# A helical minibinder against a DUF3800 protein

The surface this binder covers is a patchwork of helices, strands and loops, with leucines and other nonpolar side chains set among charged ones. It belongs to a DUF3800 domain-containing protein from Bifidobacteriaceae, and the sequence here may represent a single domain. The binder has 68 residues, arranged as two helices joined by a loop.

Target: MNASTAWGDESIRHKGMPLPSYLLCACIVEDPDQARNTLMRIKPRNAGKLHWRQMTTRDKSASMEAIASLDTLSFIIVAEQADGVNDERARRKCLERLLRLLEAQGITMLTLESRTPIQDKRDRQYVAYLHTNHTLHAIKLSHAIGADEPCLWLPDQILGAYGDTRSHESDFSGILERITLEDVFSC

Starting binder: LKRQIKLLKKFGRKARRDFRESLKRLRNSPYSTEDDIRFVEEIMRKWEKFYKKRLKELREELKEEEAQ

Modelled complex:
């Protein structure tokens, strides 16, 4: 069932947060093709994908209004990195937590935006370990190139709006509260 | 708004069913720990809190829209 895939992305942030934080987001969409078409209409003609940091205030607002019209639900796992916990360790903690949450929701696949081949391999090895130790039972991890998969633009936009709202650069709280569940924990 | 409320209710029923099945599997597995069960129970509570709040907000928004 195509509705059983979640689309994910990460963000590293301190501004607007009590502590340096690693964020991992996953978006579930009822109709992925509708989401792809919607996001493609918003994308500037000269860009290869939507990327929050490259967008004007006007484009950011238009994007969030369009995303609010989708049948989507998002999860943001926030790992507070006290005492200098490094990003890769925080990522693994977020990934474990997010995958357990998604599996409990009946999601069978999390697709993350690709990083380097070595980093993607580390993700896959960690998830394999979580299956071996019975933390996970069925959910799988895959990676995709952001420019090739518009559904991966959803978590980028959600994380961007979340960050801008937390830092008081904009206020997307009305939209985010409708479609986003936040889970904050200490690494 | 009415469509969003219907979809949220559908998600809520599905999520509750899937959480119950996950807990049943964990409770019946010789490999699961009490921590595994507590984690799923914690997430279920957070989900129910989010669901109730979101549903209330959508219903209130619908009332305001219909009142215009």
């Amino acid at each position: 069932m195509n509705a059983s895939t979640a689309w994910g992305d990460e963000s590293i942030r301190h501004k607007g947060m009590p502590l340096p934080s690693y964020l991992l987001c996953a978006c579930i969409v009822e109709d992925p093709d509708q989401a792809r078409n919607t996001l493609m209409r918003i994308k500037p003609r000269n860009a290869g994908k939507l990327h929050w940091r490259q967008m004007t205030t006007r484009d950011k607002s238009a994007s969030m209004e369009a995303i609010a019209s989708l049948d989507t639900l998002s999860f943001i796992i926030v790992a507070e990195q006290a005492d200098g916990v490094n990003d890769e360790r925080a990522r693994r903690k977020c990934l474990e937590r997010l995958l357990r949450l998604l599996e409990a929701q009946g999601i069978t696949m999390l697709t993350l935006e690709s990083r380097t081949p070595i980093q993607d391999k580390r993700d896959r090895q960690y998830v394999a370990y979580l299956h071996t130790n019975h933390t996970l039972h069925a959910i799988k991890l895959s990676h995709a190139i952001g420019a090739d998969e518009p559904c991966l633009w959803l978590p980028d936009q959600i994380l961007g709006a979340y960050g801008d709202t937390r830092s008081h650069e904009s206020d997307f709280s009305g939209i985010l509260e409708r479609i986003t569940l936040e889970d904050v924990f200490s690494c | 708004l009415k469509r969003q409320i219907k979809l949220l209710k559908k998600f809520g029923r599905k999520a509750r069913r899937d959480f119950r099945e996950s807990l049943k599997r964990l409770r019946n597995s010789p490999y699961s720990t009490e921590d595994d069960i507590r984690f799923v129970e914690e997430i279920m509570r957070k989900w129910e809190k989010f669901y109730k709040k979101r549903l209330k907000e959508l219903r209130e928004e619908l009332k305001e829209e219909e009142a215009q």

All structures and binding effects here are inferred by computation, not observed. Each mutant is built on and compared with the best design so far, the incumbent.

## The middle of helix 1

The first mutation is F11M. The starting design has no reliable placement on the target, so F11 has no known partners. The predicted outcome is essentially no change in binding. The mutant cannot be placed reliably either, and the starting design stays.

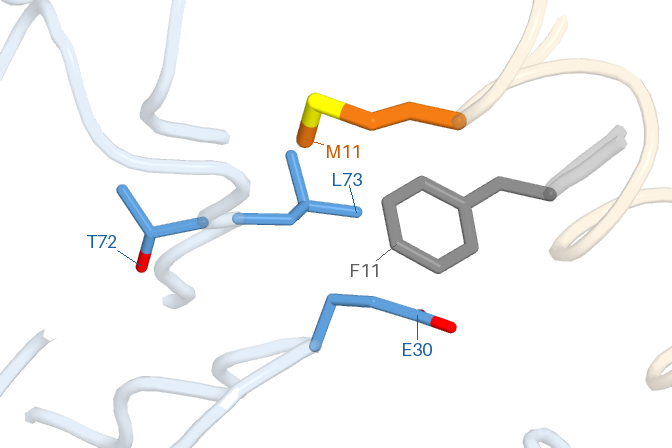
F11M near target E30, T72 and L73, with the old side chain gray, the new one orange and target residues blue. Only one of the repeated predictions is pictured each time, with dashes for its possible hydrogen bonds; the text follows the consensus of the predictions, so the two can differ.

F11M/D18G adds a second helix 1 mutation, at an aspartate whose partners are equally unknown. Against the incumbent, a large predicted advantage goes to the mutant, and both mutations are carried forward. The binder now has a defined pose: M11 rests against target E30, D71 and L73, while G18 grazes target A104, Q105 and G106. Since F11M alone did little, D18G makes the difference, at least alongside M11. Losing a charged side chain probably lets the helix approach the target closely.

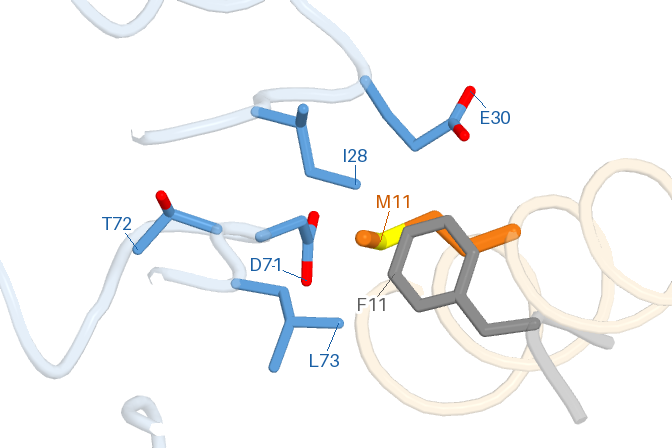
F11M beside target I28, E30, D71, T72 and L73.

A15I enlarges an alanine that only brushes target Q105. With this mutation, the modelled complex seems more loosely bound. I15 makes fuller contact with Q105 and binder W47 reaches target L181, but binder S22 loses its hydrogen bond to the backbone of target E103. The branched side chain may prop the helix away from the surface, so A15 stays.

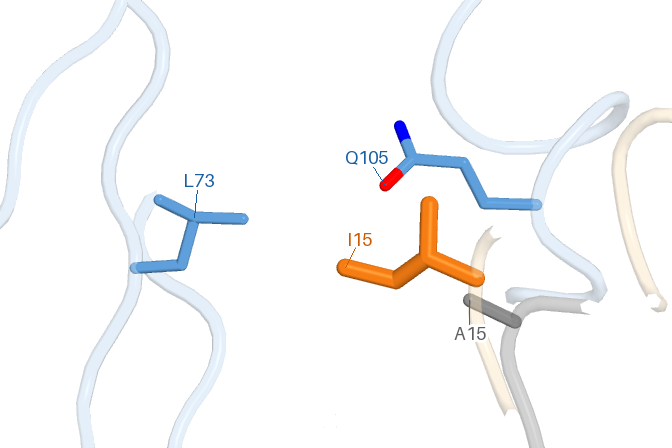
A15I with target L73 and Q105.

## The connecting loop and its flanking helices

R25Y/F50H changes both helices. R25 lies against target H137, and F50 sits among target L73, I179 and L181. If this pair goes ahead, the incumbent is expected to remain by far the better binder. The mutant has no dependable pose. Histidine is a polar substitute in a hydrophobic patch, and tyrosine removes a positive charge, but their effects cannot be separated.

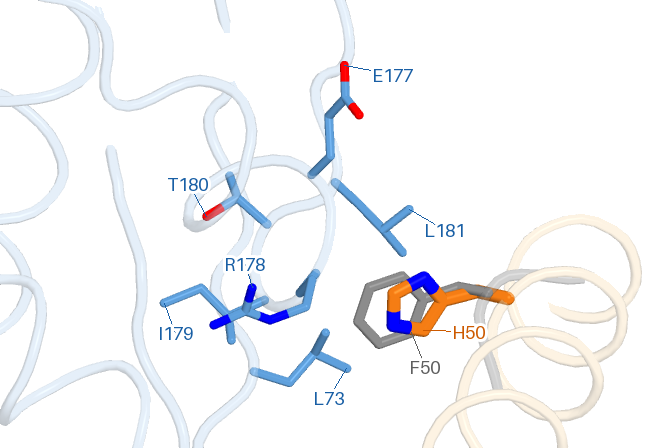
F50H with target L73, E177, R178, I179, T180 and L181, the mutant overlaid on the earlier design's pose.

Y31I replaces the loop tyrosine that leans on target H134. The predicted result is a decline in binding. I31 still touches H134, but binder M11 parts from target E30 and binder R25 from target H137. A flat ring may seat the loop against histidine better than a branched aliphatic group does, and Y31 is retained.

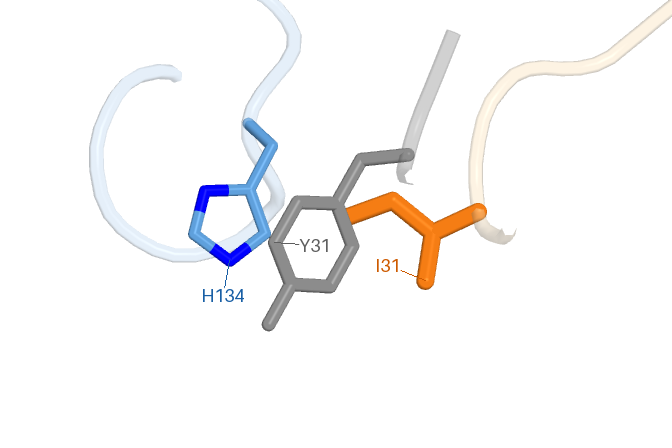
Y31I next to target H134.

I43L reshapes a helix 2 side chain that contacts target L101. In predicted binding, the advantage goes to the incumbent. Leucine keeps that contact, yet binder S22 loses its hydrogen bonds to the backbone of target E103 and A104, and binder M11 leaves target E30. With size and hydrophobicity so similar, the likely issue is shape, which may alter how the helices settle on the target.

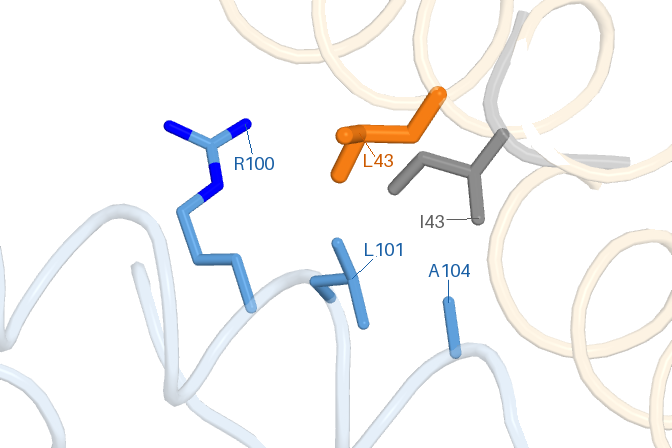
I43L among target R100, L101 and A104.

## The N-terminal turns and helix 2

R3S shortens an arginine that forms a salt bridge with target D71. With serine there, the complex is predicted to be less tightly bound, and the incumbent stands. S3 finds no lasting partner. Binder W47 gains target L181, but the M11 and R25 contacts with target E30 and H137 disappear. The salt bridge probably helps tether this end of helix 1.

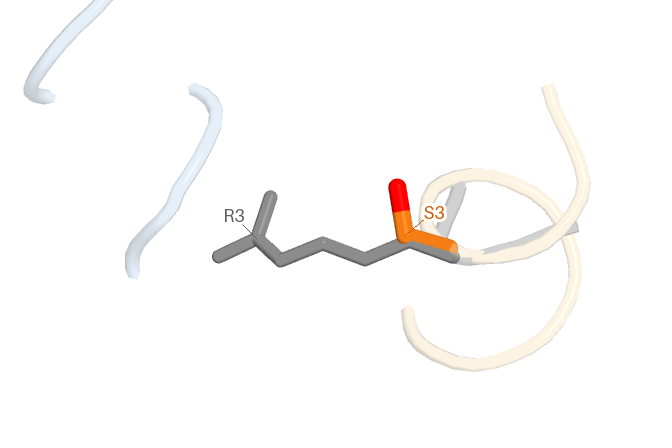
R3S, with the old binder overlaid on the new pose and no target residue near enough to draw.

F39R/E57D alters helix 2, where F39 lies against target R100 and E57 has no consistent partner. Should the pair go ahead, the incumbent is predicted to remain the stronger binder. The pose shifts, leaving R39 skimming target E96 and D57 still unengaged. Binder V40 meets target R100 and binder E42 pairs with target R97, but binder D36 ends up near the like-charged E96. Binder M11 and K14 lose target E30, and binder F19 loses target Q105. Replacing a ring with a positive charge beside R100 is a plausible cause, though it is not tested alone.

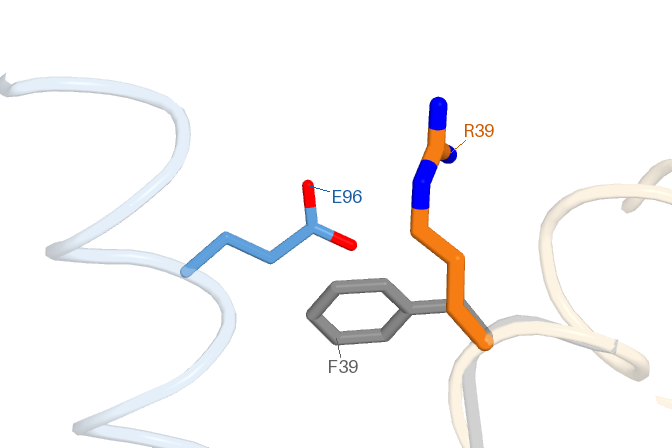
F39R near target E96, with the old binder overlaid on the new pose.

L7V trims a helix 1 leucine that touches target D71. The computed outcome is a large improvement in binding, and this mutant becomes the incumbent. V7 contacts both E30 and D71 of the target. The shorter side chain may fit more closely between them, although this modest change in contacts hardly explains so large a gain.

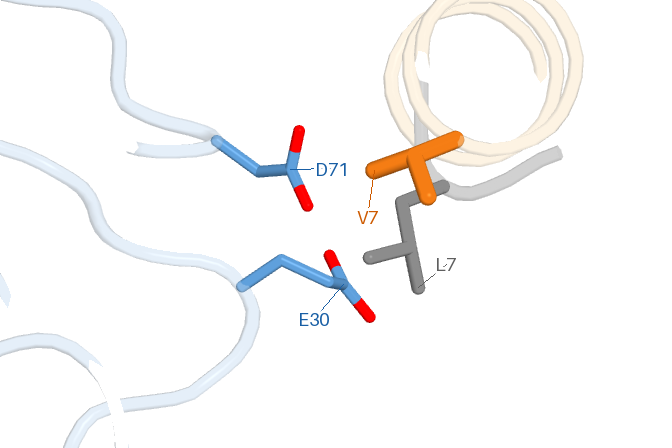
L7V with target E30 and D71.

K14H replaces the lysine that pairs with target E30. Against the incumbent, predicted binding is roughly a tie, so K14 stays. H14 gives up the salt bridge and only lightly touches target M1 and Q105. That ion pair appears dispensable, perhaps because water competes well for both charges.

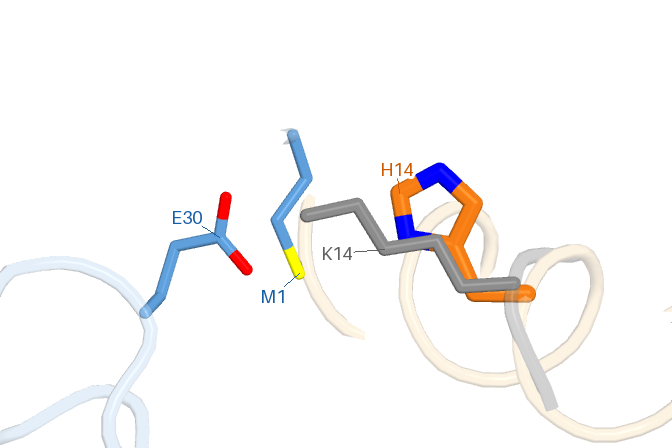
K14H near target M1 and E30.

Q4K changes a glutamine in glancing contact with target S69 and D71. With lysine, the modelled complex seems more tightly bound, and Q4K is carried forward. K4 donates a hydrogen bond to the backbone of target A68, while on helix 2, binder K46 gains one to the backbone of target E182. Lysine's reach and charge probably suit a backbone carbonyl with an aspartate nearby.

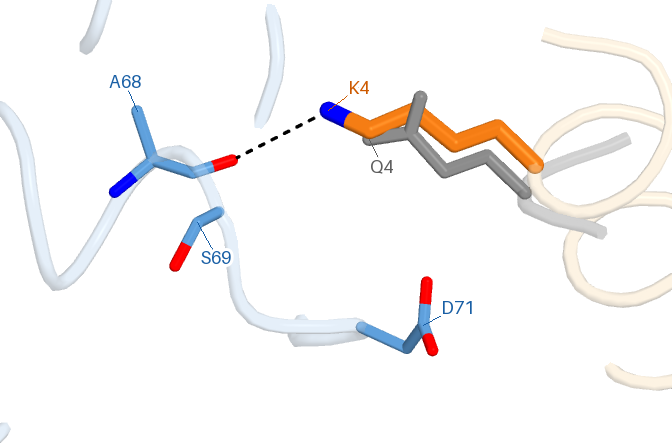
Q4K with target A68, S69 and D71.

## Around the edges of the interface

R16M/Y31H combines a helix 1 position lacking a steady partner with the loop residue at target H134. If it goes ahead, the incumbent is expected to be about matched, so neither mutation is kept. M16 remains unengaged and H31 still lies against H134, although binder S22 loses its backbone hydrogen bond with target E103. Set beside Y31I, this fits a preference for a ring at position 31, with the caveat that R16M comes along.

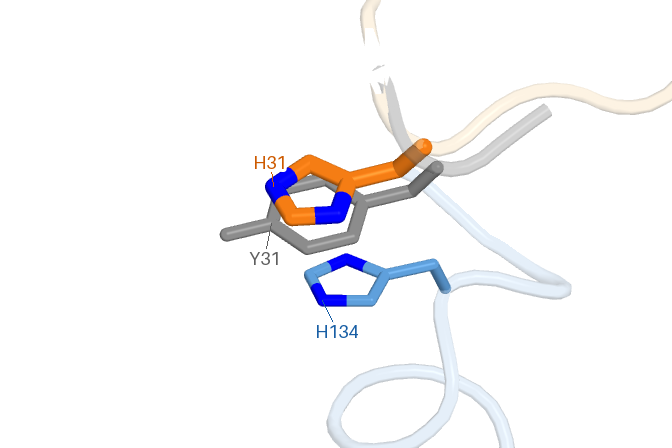
Y31H next to target H134.

The next mutant is R3H/V40I, in which R3 starts out paired with target D71 and V40 rests on target A104. The prediction is a steep decline in binding. H3 makes a hydrogen bond to D71 in place of the salt bridge, and I40 still touches A104. Binder W47 picks up target Q105 and L181, but binder S22, F39 and K46 lose their respective contacts with target E103, L101 and E182. Loss of charge at position 3 would agree with R3S, though crowding at position 40 could also contribute.

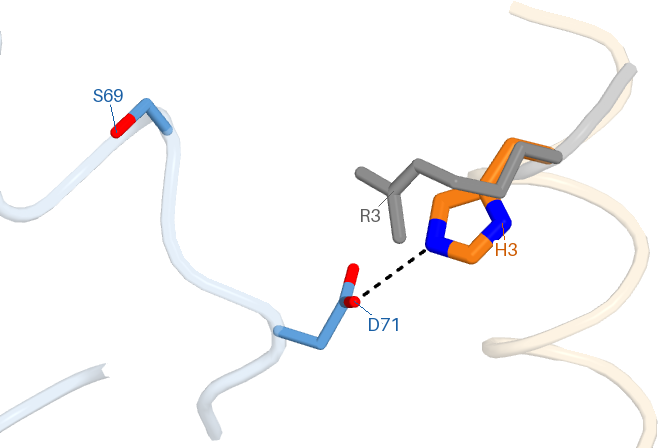
R3H near target S69 and D71.

R25D reverses the charge of the residue lying against target H137. The incumbent holds a large predicted advantage. D25 scarcely reaches H137, and binder D36 sits close to the like-charged target E96. Binder K4 gains a salt bridge to target D71 and binder M11 a contact with target L73. However, binder V7 leaves D71, binder K14 loses target E30, and binder F19 loses its main-chain hydrogen bond to target A104. Arginine's length and charge probably help position the whole helix, which would also fit R25Y/F50H.

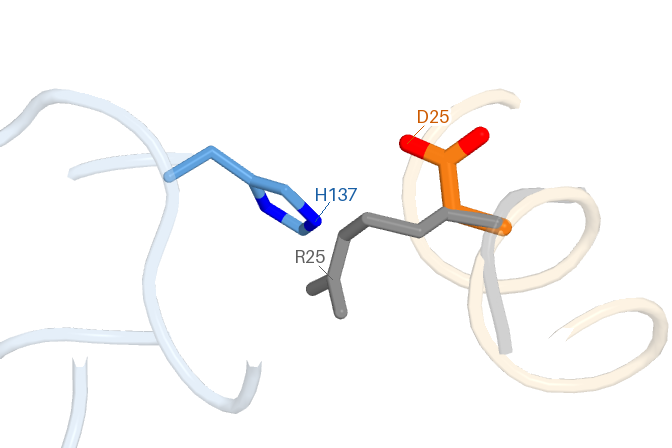
R25D near target H137, with the old binder overlaid on the new pose.

E60Q neutralizes a helix 2 glutamate with no persistent target contact. With it, the modelled complex seems about as tightly bound, and the incumbent stays. Q60 is also out of contact, which likely explains the indifference.

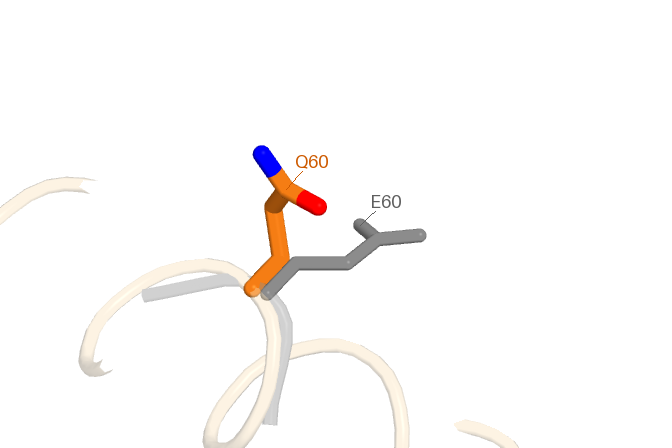
E60Q, with no target residue close enough to be shown.

## What this target wants

The best design carries Q4K/L7V/F11M/D18G. It has a confidently modelled interface and is predicted to bind far better than the starting design.

Final binder: LKRKIKVLKKMGRKARRGFRESLKRLRNSPYSTEDDIRFVEEIMRKWEKFYKKRLKELREELKEEEAQ

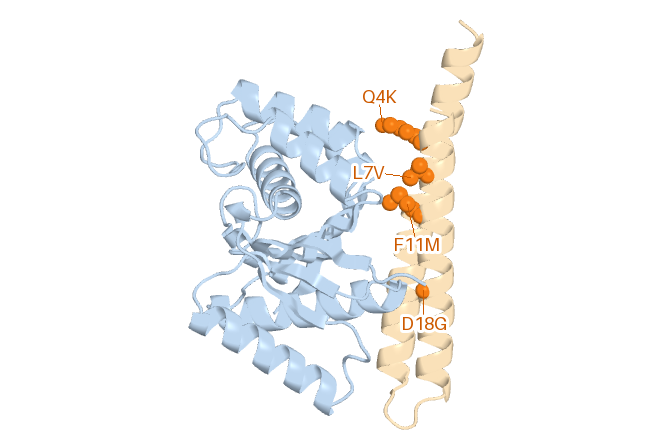
The final complex, with the target pale blue, the binder pale orange and side chains that differ from the start as orange spheres.

Along binder helix 1, the predictions favor R3 for its salt bridge to target D71, K4 for reaching the backbone of target A68, and compact V7 against target E30 and D71. M11 lies against target E30 and T72, though its own benefit is unproven. Small residues, A15 and G18, appear to let F19 and S22 hydrogen-bond to the target backbone around E103 and A104. Further along, the predictions favor arginine at 25 against target H137 and a ring at 31 against target H134.

Helix 2 supplies a largely hydrophobic face. Binder F39, V40 and I43 cover target R97, R100, L101 and A104, while binder W47 and F50 cover target L73, F75, R178 and L181. Binder D36 and K46 add salt bridges to target R100 and D183. Of these positions, only 43 is tested alone, and isoleucine is preferred to leucine. Binder R54 touches the like-charged target R178, an untested possible liability.

The predictions argue against bulk at binder position 15, aspartate at 18 or 25, and losing arginine at 3. More tentatively, they discourage polar replacements for F39 and F50. Positions 14, 16 and 60 appear to tolerate the substitutions tried.